A methionine on a strand of the target, a LytTR family transcriptional regulator, sits within a site that also includes a cluster of isoleucines and several lysines and arginines. The binder is an antibody Fv. All structures and outcomes described here are computed predictions, and none has been checked by experiment.

Target sequence: MKIEMNINPDAEEKITVSAKQMTPELTEFIQEVEYRFNKPRFNGKLNDHVYPIDLQNVVQFIVIDKIVHAITAKNQQLVMSERLYQIEDSVGQQFVRISKSEIINLEFIDHLKLEPNGMVKLYMKNGNVTYASRRYLKTIKERLSL

Starting design: VH: QVQLQESGPGLVKPSETLSLTCTVSGFSVSEGFLHWVRQAPGKGLEWLGVINDEGYSNYNTPFTSRLTISVDTSKNQFSLKLSSVTAADTAVYYCARYDPILSMHWGQGTLVTVSS VL: EIVLTQSPDFQSVTPKEKVTITCRASQSVGRDVHWYQQKPDQSPKLLIKHASELMSGIPSRFSGSGSGTDFTLTINSLEAEDAATYYCQQTLTFPWTFGQGTKLEIK

Computed backbone of the complex, before any changes:
């Protein structure tokens, strides 16, 4: 793939991809570039205090009582204003949707147990235990070489 | 606020089908795992089974031939049917939902008596 | 199927005493054991998840320990409101199973 650069004070801040067709490899590349240069800025609320979310410290995002919570490595629960699909669209490839109500950080999986019907029980490094449905498992299996 | 409420007939005749409905609020029945648990008077807790919206189900071994758990997403309800009941099926029946953070959320329970 | 056996089945206890309830699994369940309190005419209330994690709002006099096959619930200074039946539960695999229960009464 040819790389071209236009560096000058008048240039628009952009990255342009030209290709004959979209491929899975190109899609992943675009997502990583977008994450790196347009890293989402989320805030979480705890006890009426607002904190910026450090995505590297987030184990999971989960819907509880119609509200999304970011769960940290130390099991803090930070209330978010975004909906789960908005978070899914914004976070990088280290996060994967595992159900209609939950996104997990792949780096915080401690181990897993395969259920007979194709579901997966996930033991997270912060001690939480959750389940992934089989419709969401493809990415997890690919990332973990299962 | 997550709430679960069981409803159904409190009296069922032997050999008939026990039918209960759990109405939920604060989450969708298409999110997570939905359980039924029962407790005979003066006895311990007995897990009956689980279902999710994607067709996964698992029923406790003694109930595999008699028990059906189903989901009605349009009403945000899930239900239990237990066929061919006897007096041994008299119990308080609880519906419950598993949440990996808050763990199990239980309904208040409803007593079903199987009697002529 | 994994059988959970609690001990004792029943105990009458003086307030302020330490109470220990044990739960033994027929095979290893890792740390997938949970403890519930149930008072008459009420739903079970989760006290401790994953062997030792105290649930929010539960008094610190409650604690849990164990892994594998042997688990313990401890109430360090029993209070009158703690009179209830206590259950352990395993969630390693379906069917999920409960212990037979331990009834605590206050003298």
């Amino acid at each position: 793939m040819k790389i071209e650069m236009n560096i000058n004070p008048d240039a628009e801040e952009k990255i342009t991809v030209s290709a004959k067709q979209m491929t899975p490899e190109l899609t992943e590349f675009i997502q990583e570039v977008e994450y790196r240069f347009n890293k989402p800025r989320f805030n979480g609320k705890l006890n009426d205090h607002v904190y910026p979310i450090d995505l590297q410290n987030v184990v999971q995002f989960i819907v509880i009582d119609k509200i999304v919570h970011a769960i940290t490595a130390k099991n803090q629960q930070l209330v978010m204003s975004e909906r789960l699909y908005q978070i899914e669209d914004s976070v990088g490839q280290q996060f994967v949707r595992i159900s209609k109500s939950e996104i997990i950080n792949l780096e915080f999986i401690d181990h897993l147990k395969l259920e007979p019907n194709g579901m997966v029980k996930l033991y997270m490094k912060n001690g939480n235990v959750t389940y992934a449905s089989r419709r969401y498992l493809k990415t997890i299996k690919e990332r973990l070489s299962l | 606020q997550v709430q679960l409420q069981e409803s159904g007939p409190g009296l069922v005749k032997p050999s008939e089908t026990l039918s209960l409905t759990c109405t939920v609020s604060g989450f969708s029945v298409s999110e997570g795992f939905l359980h039924w648990v029962r407790q005979a008077p003066g006895k311990g807790l007995e897990w009956l089974g689980v279902i999710n919206d994607e067709g996964y189900s698992n029923y406790n071994t003694p109930f595999t031939s008699r028990l059906t758990i189903s989901v009605d997403t349009s009403k945000n309800q899930f239900s239990l049917k237990l066929s061919s009941v006897t007096a041994a099926d008299t119990a308080v029946y609880y519906c419950a939902r598993y949440d990996p953070i808050l763990s199990m959320h239980w309904g208040q329970g409803t007593l079903v008596t199987v009697s002529s | 199927e994994i059988v959970l056996t609690q001990s004792p089945d029943f105990q009458s206890v003086t307030p302020k005493e330490k109470v220990t309830i044990t739960c033994r699994a027929s095979q290893s369940v890792g740390r997938d054991v949970h403890w519930y309190q149930q008072k008459p005419d009420q739903s079970p209330k989760l006290l401790i998840k994953h062997a030792s994690e105290l649930m929010s709002g539960i008094p610190s006099r409650f604690s849990g320990s164990g892994s594998g096959t042997d688990f313990t619930l401890t109430i360090n200074s029993l209070e009158a409101e703690d009179a209830a039946t206590y259950y352990c539960q395993q969630t390693l695999t379906f069917p999920w199973t409960f212990g037979q229960g331990t009834k605590l009464e206050i003298k």

Binder residues are marked HC (heavy chain) or LC (light chain), and unmarked residues belong to the target. Numbering runs sequentially along each chain. Each round makes one swap in the parent sequence, the best design up to that point.

### Round 1: HC position 99

Predicted binding of the target deteriorates sharply after the swap of D to P at HC position 99. The aspartate, in CDR-H3, only grazes target I62 and I64, and the variant cannot be placed reliably on the target. Proline restricts the backbone and removes its amide hydrogen, so it may distort the loop.

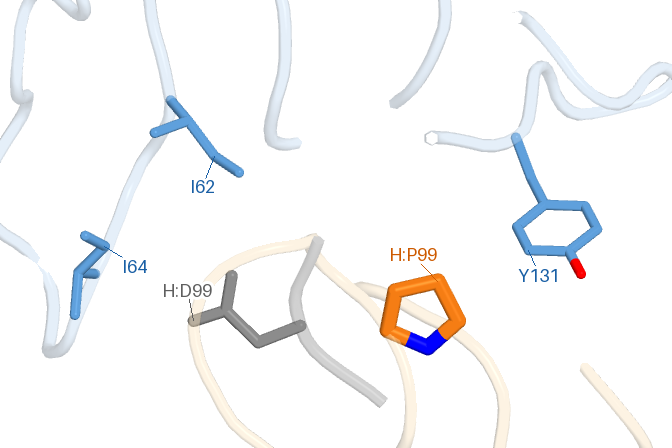
The swap of D to P at HC position 99, with the old side chain gray, the new one orange and target I62, I64 and Y131 blue. In every panel, a dashed line is a polar contact in that particular model; the text counts only contacts that most of the models share.

### Round 2: HC position 58

Modelled binding with N to F at HC position 58 improves. The asparagine, in CDR-H2, has no lasting contact, and the phenylalanine merely brushes target N117. HC N52 gains packing on M119, but HC Y56 loses it and HC D53 gives up its salt bridge to K100. These mixed changes do not explain the gain. The swap enters the parent sequence.

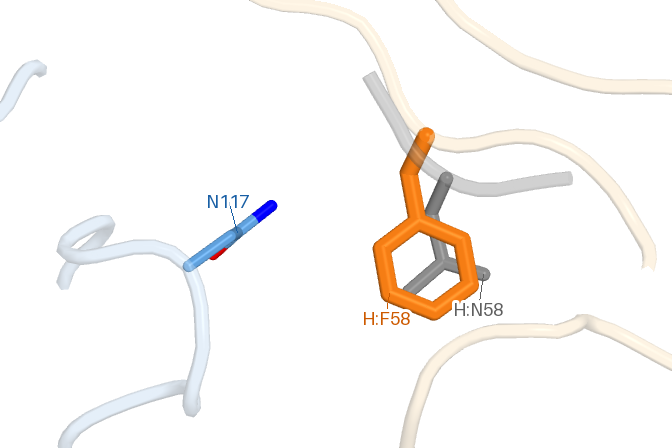
The swap of N to F at HC position 58, with target N117.

### Round 3: LC position 94

For F to N at LC position 94, we expect binding to be much weaker than the parent's. The CDR-L3 phenylalanine rests against target M119, whereas the asparagine variant yields no dependable bound structure. A small polar group probably cannot replace the ring's packing surface.

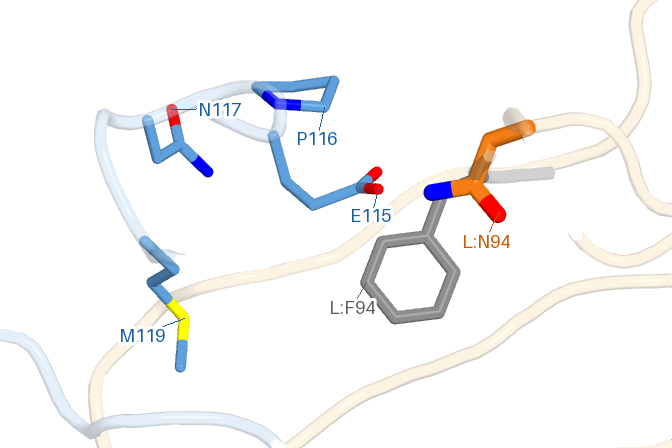
The swap of F to N at LC position 94, with target E115, P116, N117 and M119.

### Round 4: HC position 58

Swapping F to D at HC position 58 likely leaves complex formation about the same. The faint contact with target N117 disappears, along with HC E31 packing on S101 and a backbone hydrogen bond between HC G26 and D65. An aromatic ring thus seems dispensable here, although the parent sequence keeps phenylalanine.

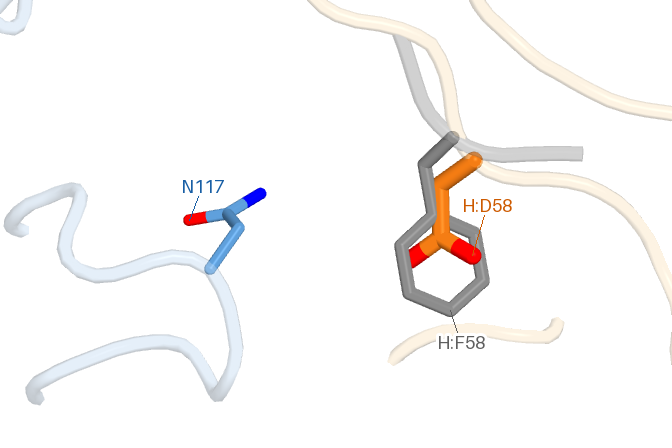
The swap of F to D at HC position 58, with target N117.

### Round 5: HC position 27

As a variant of the parent sequence, F to Q at HC position 27 is predicted to be a weaker binder. The phenylalanine has no persistent target contact, while glutamine hydrogen-bonds to the D65 backbone. HC G26 loses its own bond to D65, and CDR-H2 trades packing for polar contacts. The ring may help by supporting the shape of CDR-H1.

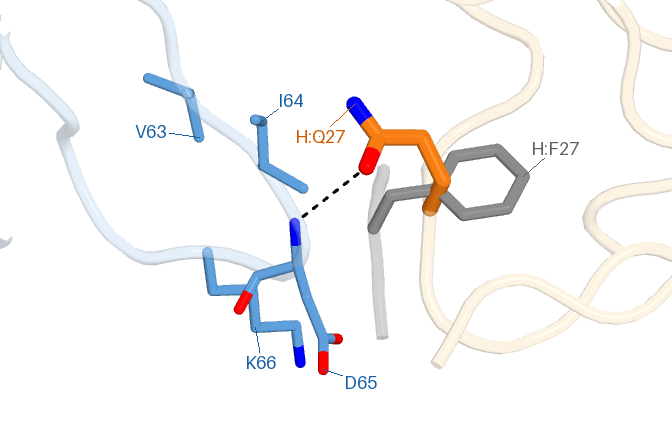
The swap of F to Q at HC position 27, with target V63, I64, D65 and K66.

### Round 6: HC position 56

The variant assessed here is Y to D at HC position 56, and its computed binding is much stronger than the parent's. The tyrosine only skims target N117 and R134, whereas aspartate forms a salt bridge with R134 and lies against M119. HC E31 also gains hydrogen bonds to the D65 and K66 backbone, as HC Q1 and HC G26 release D65. Placing a negative charge beside the helical arginine plausibly drives the gain, and the swap is carried forward.

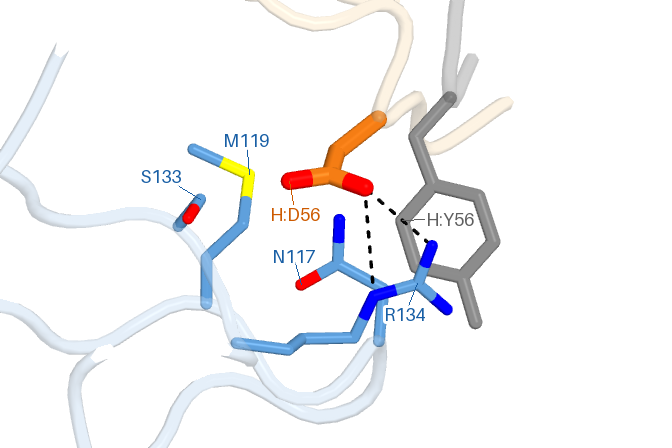
The swap of Y to D at HC position 56, with target N117, M119, S133 and R134.

### Round 7: HC position 101

After I to L at HC position 101, predicted binding deteriorates. The CDR-H3 isoleucine nestles among target I62, I64, I71 and Q77. Leucine keeps all but I64, and HC P100 comes away from T130. Both side chains are hydrophobic and of equal size, so the position of the branch appears to matter.

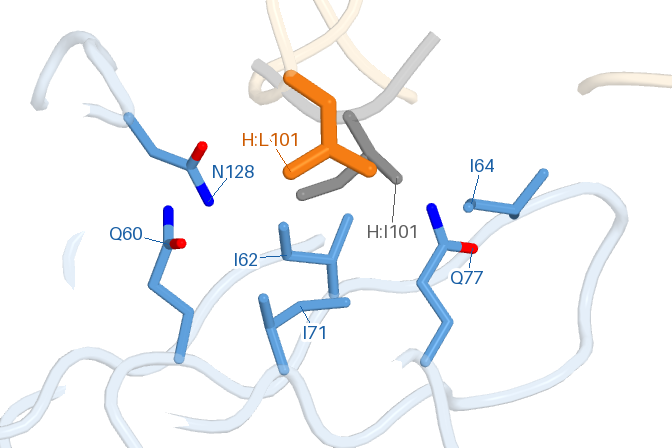
The swap of I to L at HC position 101, with target I62, I64, I71 and Q77.

### Round 8: HC position 53

Modelled binding with D to K at HC position 53 worsens greatly. The aspartate hydrogen-bonds to the backbone of target K100, but lysine finds no stable partner. HC E31 and HC E54 also lose their bonds to the target backbone. Repulsion from K100 is a likely cause.

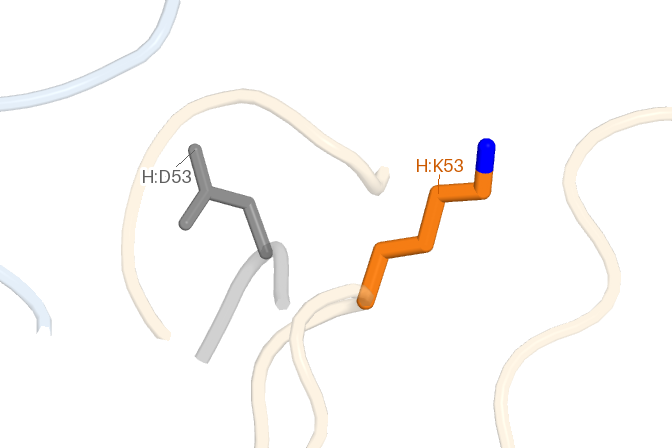
The swap of D to K at HC position 53, with the old binder laid onto the new pose and no target residue near enough to draw.

### Round 9: HC position 54

For E to I at HC position 54, we expect far weaker binding than the parent's. The glutamate forms a salt bridge with target R135 and hydrogen-bonds to S133 and the K100 backbone. Isoleucine offers only packing against R135. A new bond from HC D53 to S133 apparently cannot make up for the missing carboxylate.

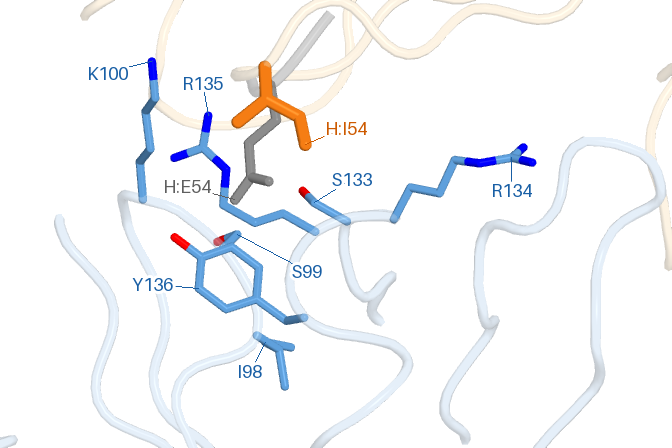
The swap of E to I at HC position 54, with target K100, S133, R134 and R135.

### Round 10: LC position 50

Swapping H to I at LC position 50 is predicted to leave complex formation essentially unaffected. The CDR-L2 histidine leans on target V129, which isoleucine hardly reaches. Elsewhere, the LC L92 backbone gains a bond to K113 and HC E54 meets S99. The histidine's contact may be minor, or offset by these gains. The parent sequence is unchanged.

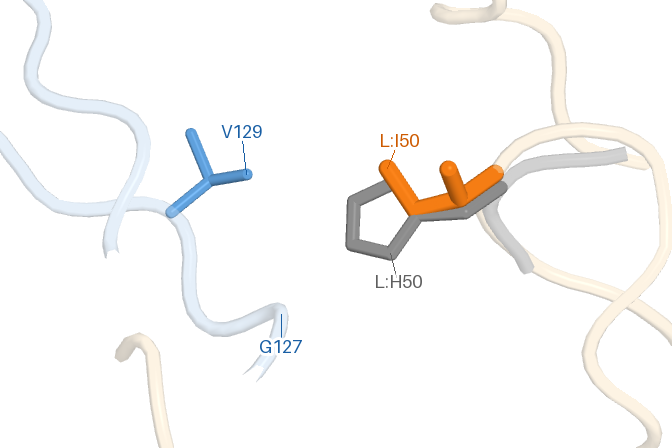
The swap of H to I at LC position 50, with target G127 and V129.

### Round 11: HC position 101

Relative to the parent sequence, I to D at HC position 101 gives a weaker predicted binder. Aspartate leaves target I62, I64, I71 and Q77 for glancing contact with N128 and V129, and HC P100 loses I62 and T130. The cost of burying a charge probably keeps it out of the hydrophobic cluster.

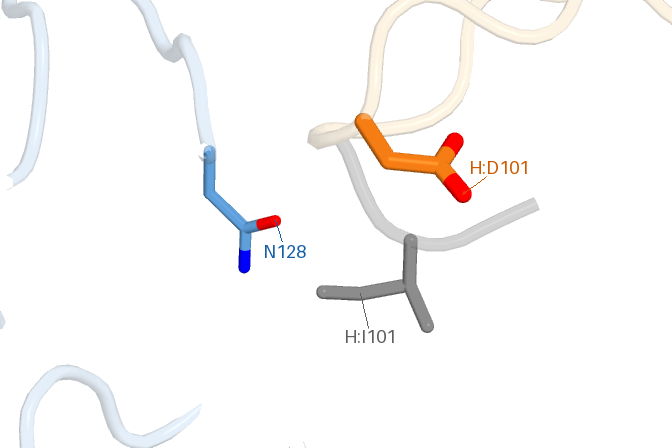
The swap of I to D at HC position 101, with target N128 and the old binder laid onto the new pose.

### Round 12: HC position 54

This round assesses E to V at HC position 54, whose computed binding is weaker than the parent's. Valine touches target K100, S133 and R135, but its side chain forms neither hydrogen bonds nor a salt bridge. Its broader packing may explain why it costs less than isoleucine.

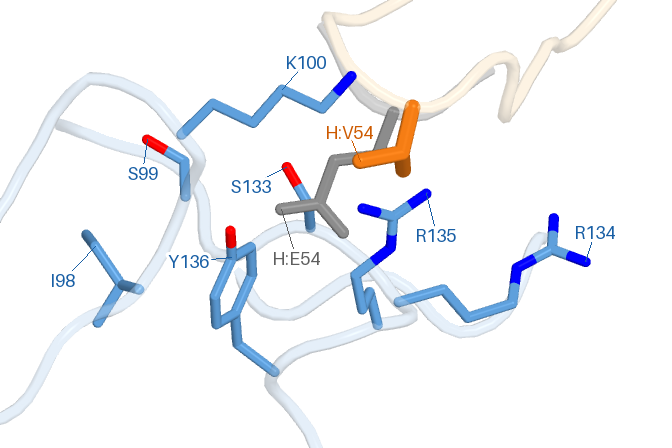
The swap of E to V at HC position 54, with target K100, S133, R134 and R135.

### Round 13: HC position 57

Predicted binding deteriorates after S to A at HC position 57. The serine's backbone hydrogen bond to target N117 fades to a light touch, and HC E54 loses its hold on K100 and S133. Alanine has the same backbone groups, so the hydroxyl may act indirectly by positioning CDR-H2.

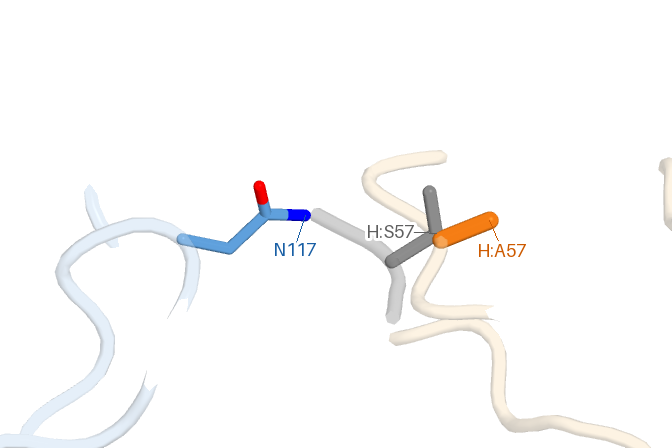
The swap of S to A at HC position 57, with target N117.

### Round 14: HC position 31

With E to D at HC position 31, modelled binding worsens markedly. The CDR-H1 glutamate lies along target V63, I64 and S101 and hydrogen-bonds to the backbone of D65 and K66. Aspartate retains only S101. The charge is unchanged, which points to insufficient reach in the shorter side chain.

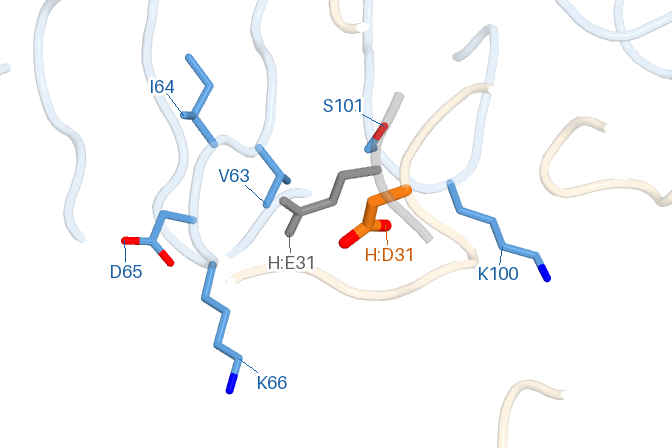
The swap of E to D at HC position 31, with target V63, I64, D65, K66 and S101.

### Round 15: LC position 94

For F to L at LC position 94, we expect binding well below the parent's. In the current parent, the phenylalanine packs against target E115 and Y131, and its backbone bonds to E115. Leucine contacts P116 instead, and HC E31 loses its bonds to D65 and K66. Together with the asparagine result, this suggests that the flat ring matters beyond its hydrophobicity.

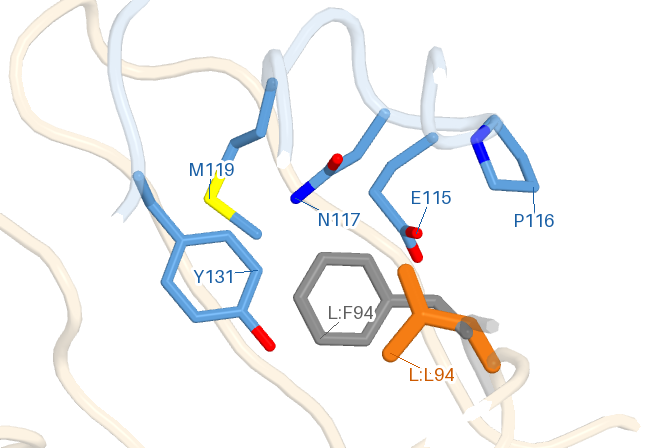
The swap of F to L at LC position 94, with target E115, P116, M119 and Y131.

### Round 16: HC position 99

Swapping D to H at HC position 99 likely favors complex formation. The aspartate has no consistent contact in this parent, whereas histidine packs against target I62 and I64 and hydrogen-bonds to the V63 backbone. A ring with polar nitrogens seems well suited to this strand, even though HC E31 now sits near the like-charged D65. The swap is kept.

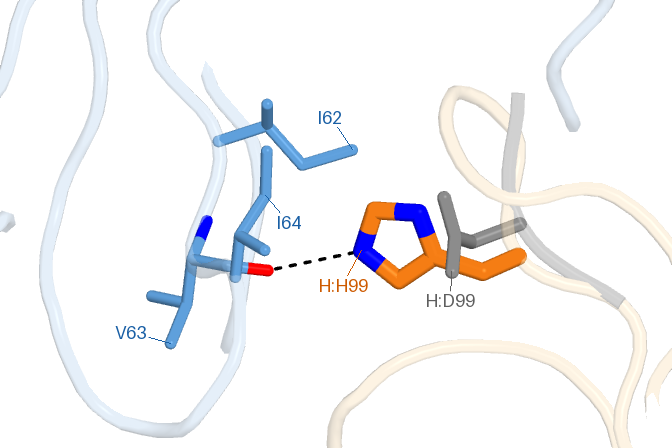
The swap of D to H at HC position 99, with target I62, V63 and I64.

### The final design and the target's preferences

The best design combines N to F at HC position 58, Y to D at HC position 56 and D to H at HC position 99. It is predicted to bind far better than the start, with a confidently modelled interface.

Final design: VH: QVQLQESGPGLVKPSETLSLTCTVSGFSVSEGFLHWVRQAPGKGLEWLGVINDEGDSFYNTPFTSRLTISVDTSKNQFSLKLSSVTAADTAVYYCARYHPILSMHWGQGTLVTVSS VL: EIVLTQSPDFQSVTPKEKVTITCRASQSVGRDVHWYQQKPDQSPKLLIKHASELMSGIPSRFSGSGSGTDFTLTINSLEAEDAATYYCQQTLTFPWTFGQGTKLEIK

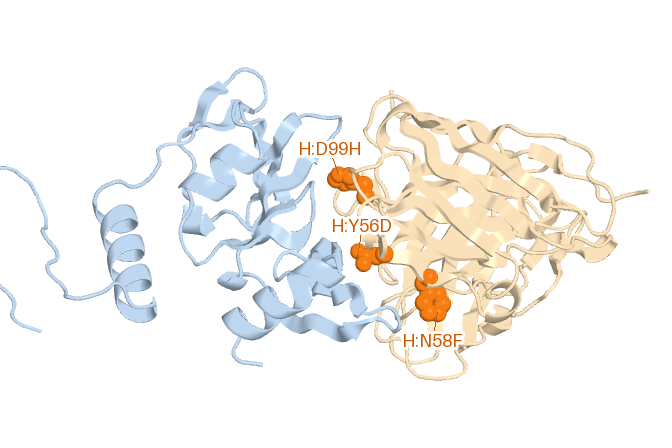
The final complex, with the target pale blue, the binder pale orange and the side chains that differ from the start as orange spheres.

The predictions favor an acidic CDR-H2, with HC D53, HC E54 and HC D56 facing target K100, R135 and R134, respectively. At the isoleucine cluster, they favor histidine at HC position 99 and isoleucine at HC position 101. They also prefer the long glutamate at HC position 31, phenylalanine at LC position 94 and HC position 27, and serine at HC position 57. HC F33 against M119 and Y131, and LC D32 paired with K121, contribute contacts but are not varied. HC position 58 and LC position 50 tolerate some change.

The predictions disfavor positive or aliphatic replacements for the CDR-H2 acids, an acid facing the isoleucines, and proline at HC position 99. Even conservative swaps fare poorly where length, branching or ring shape appears to set the fit.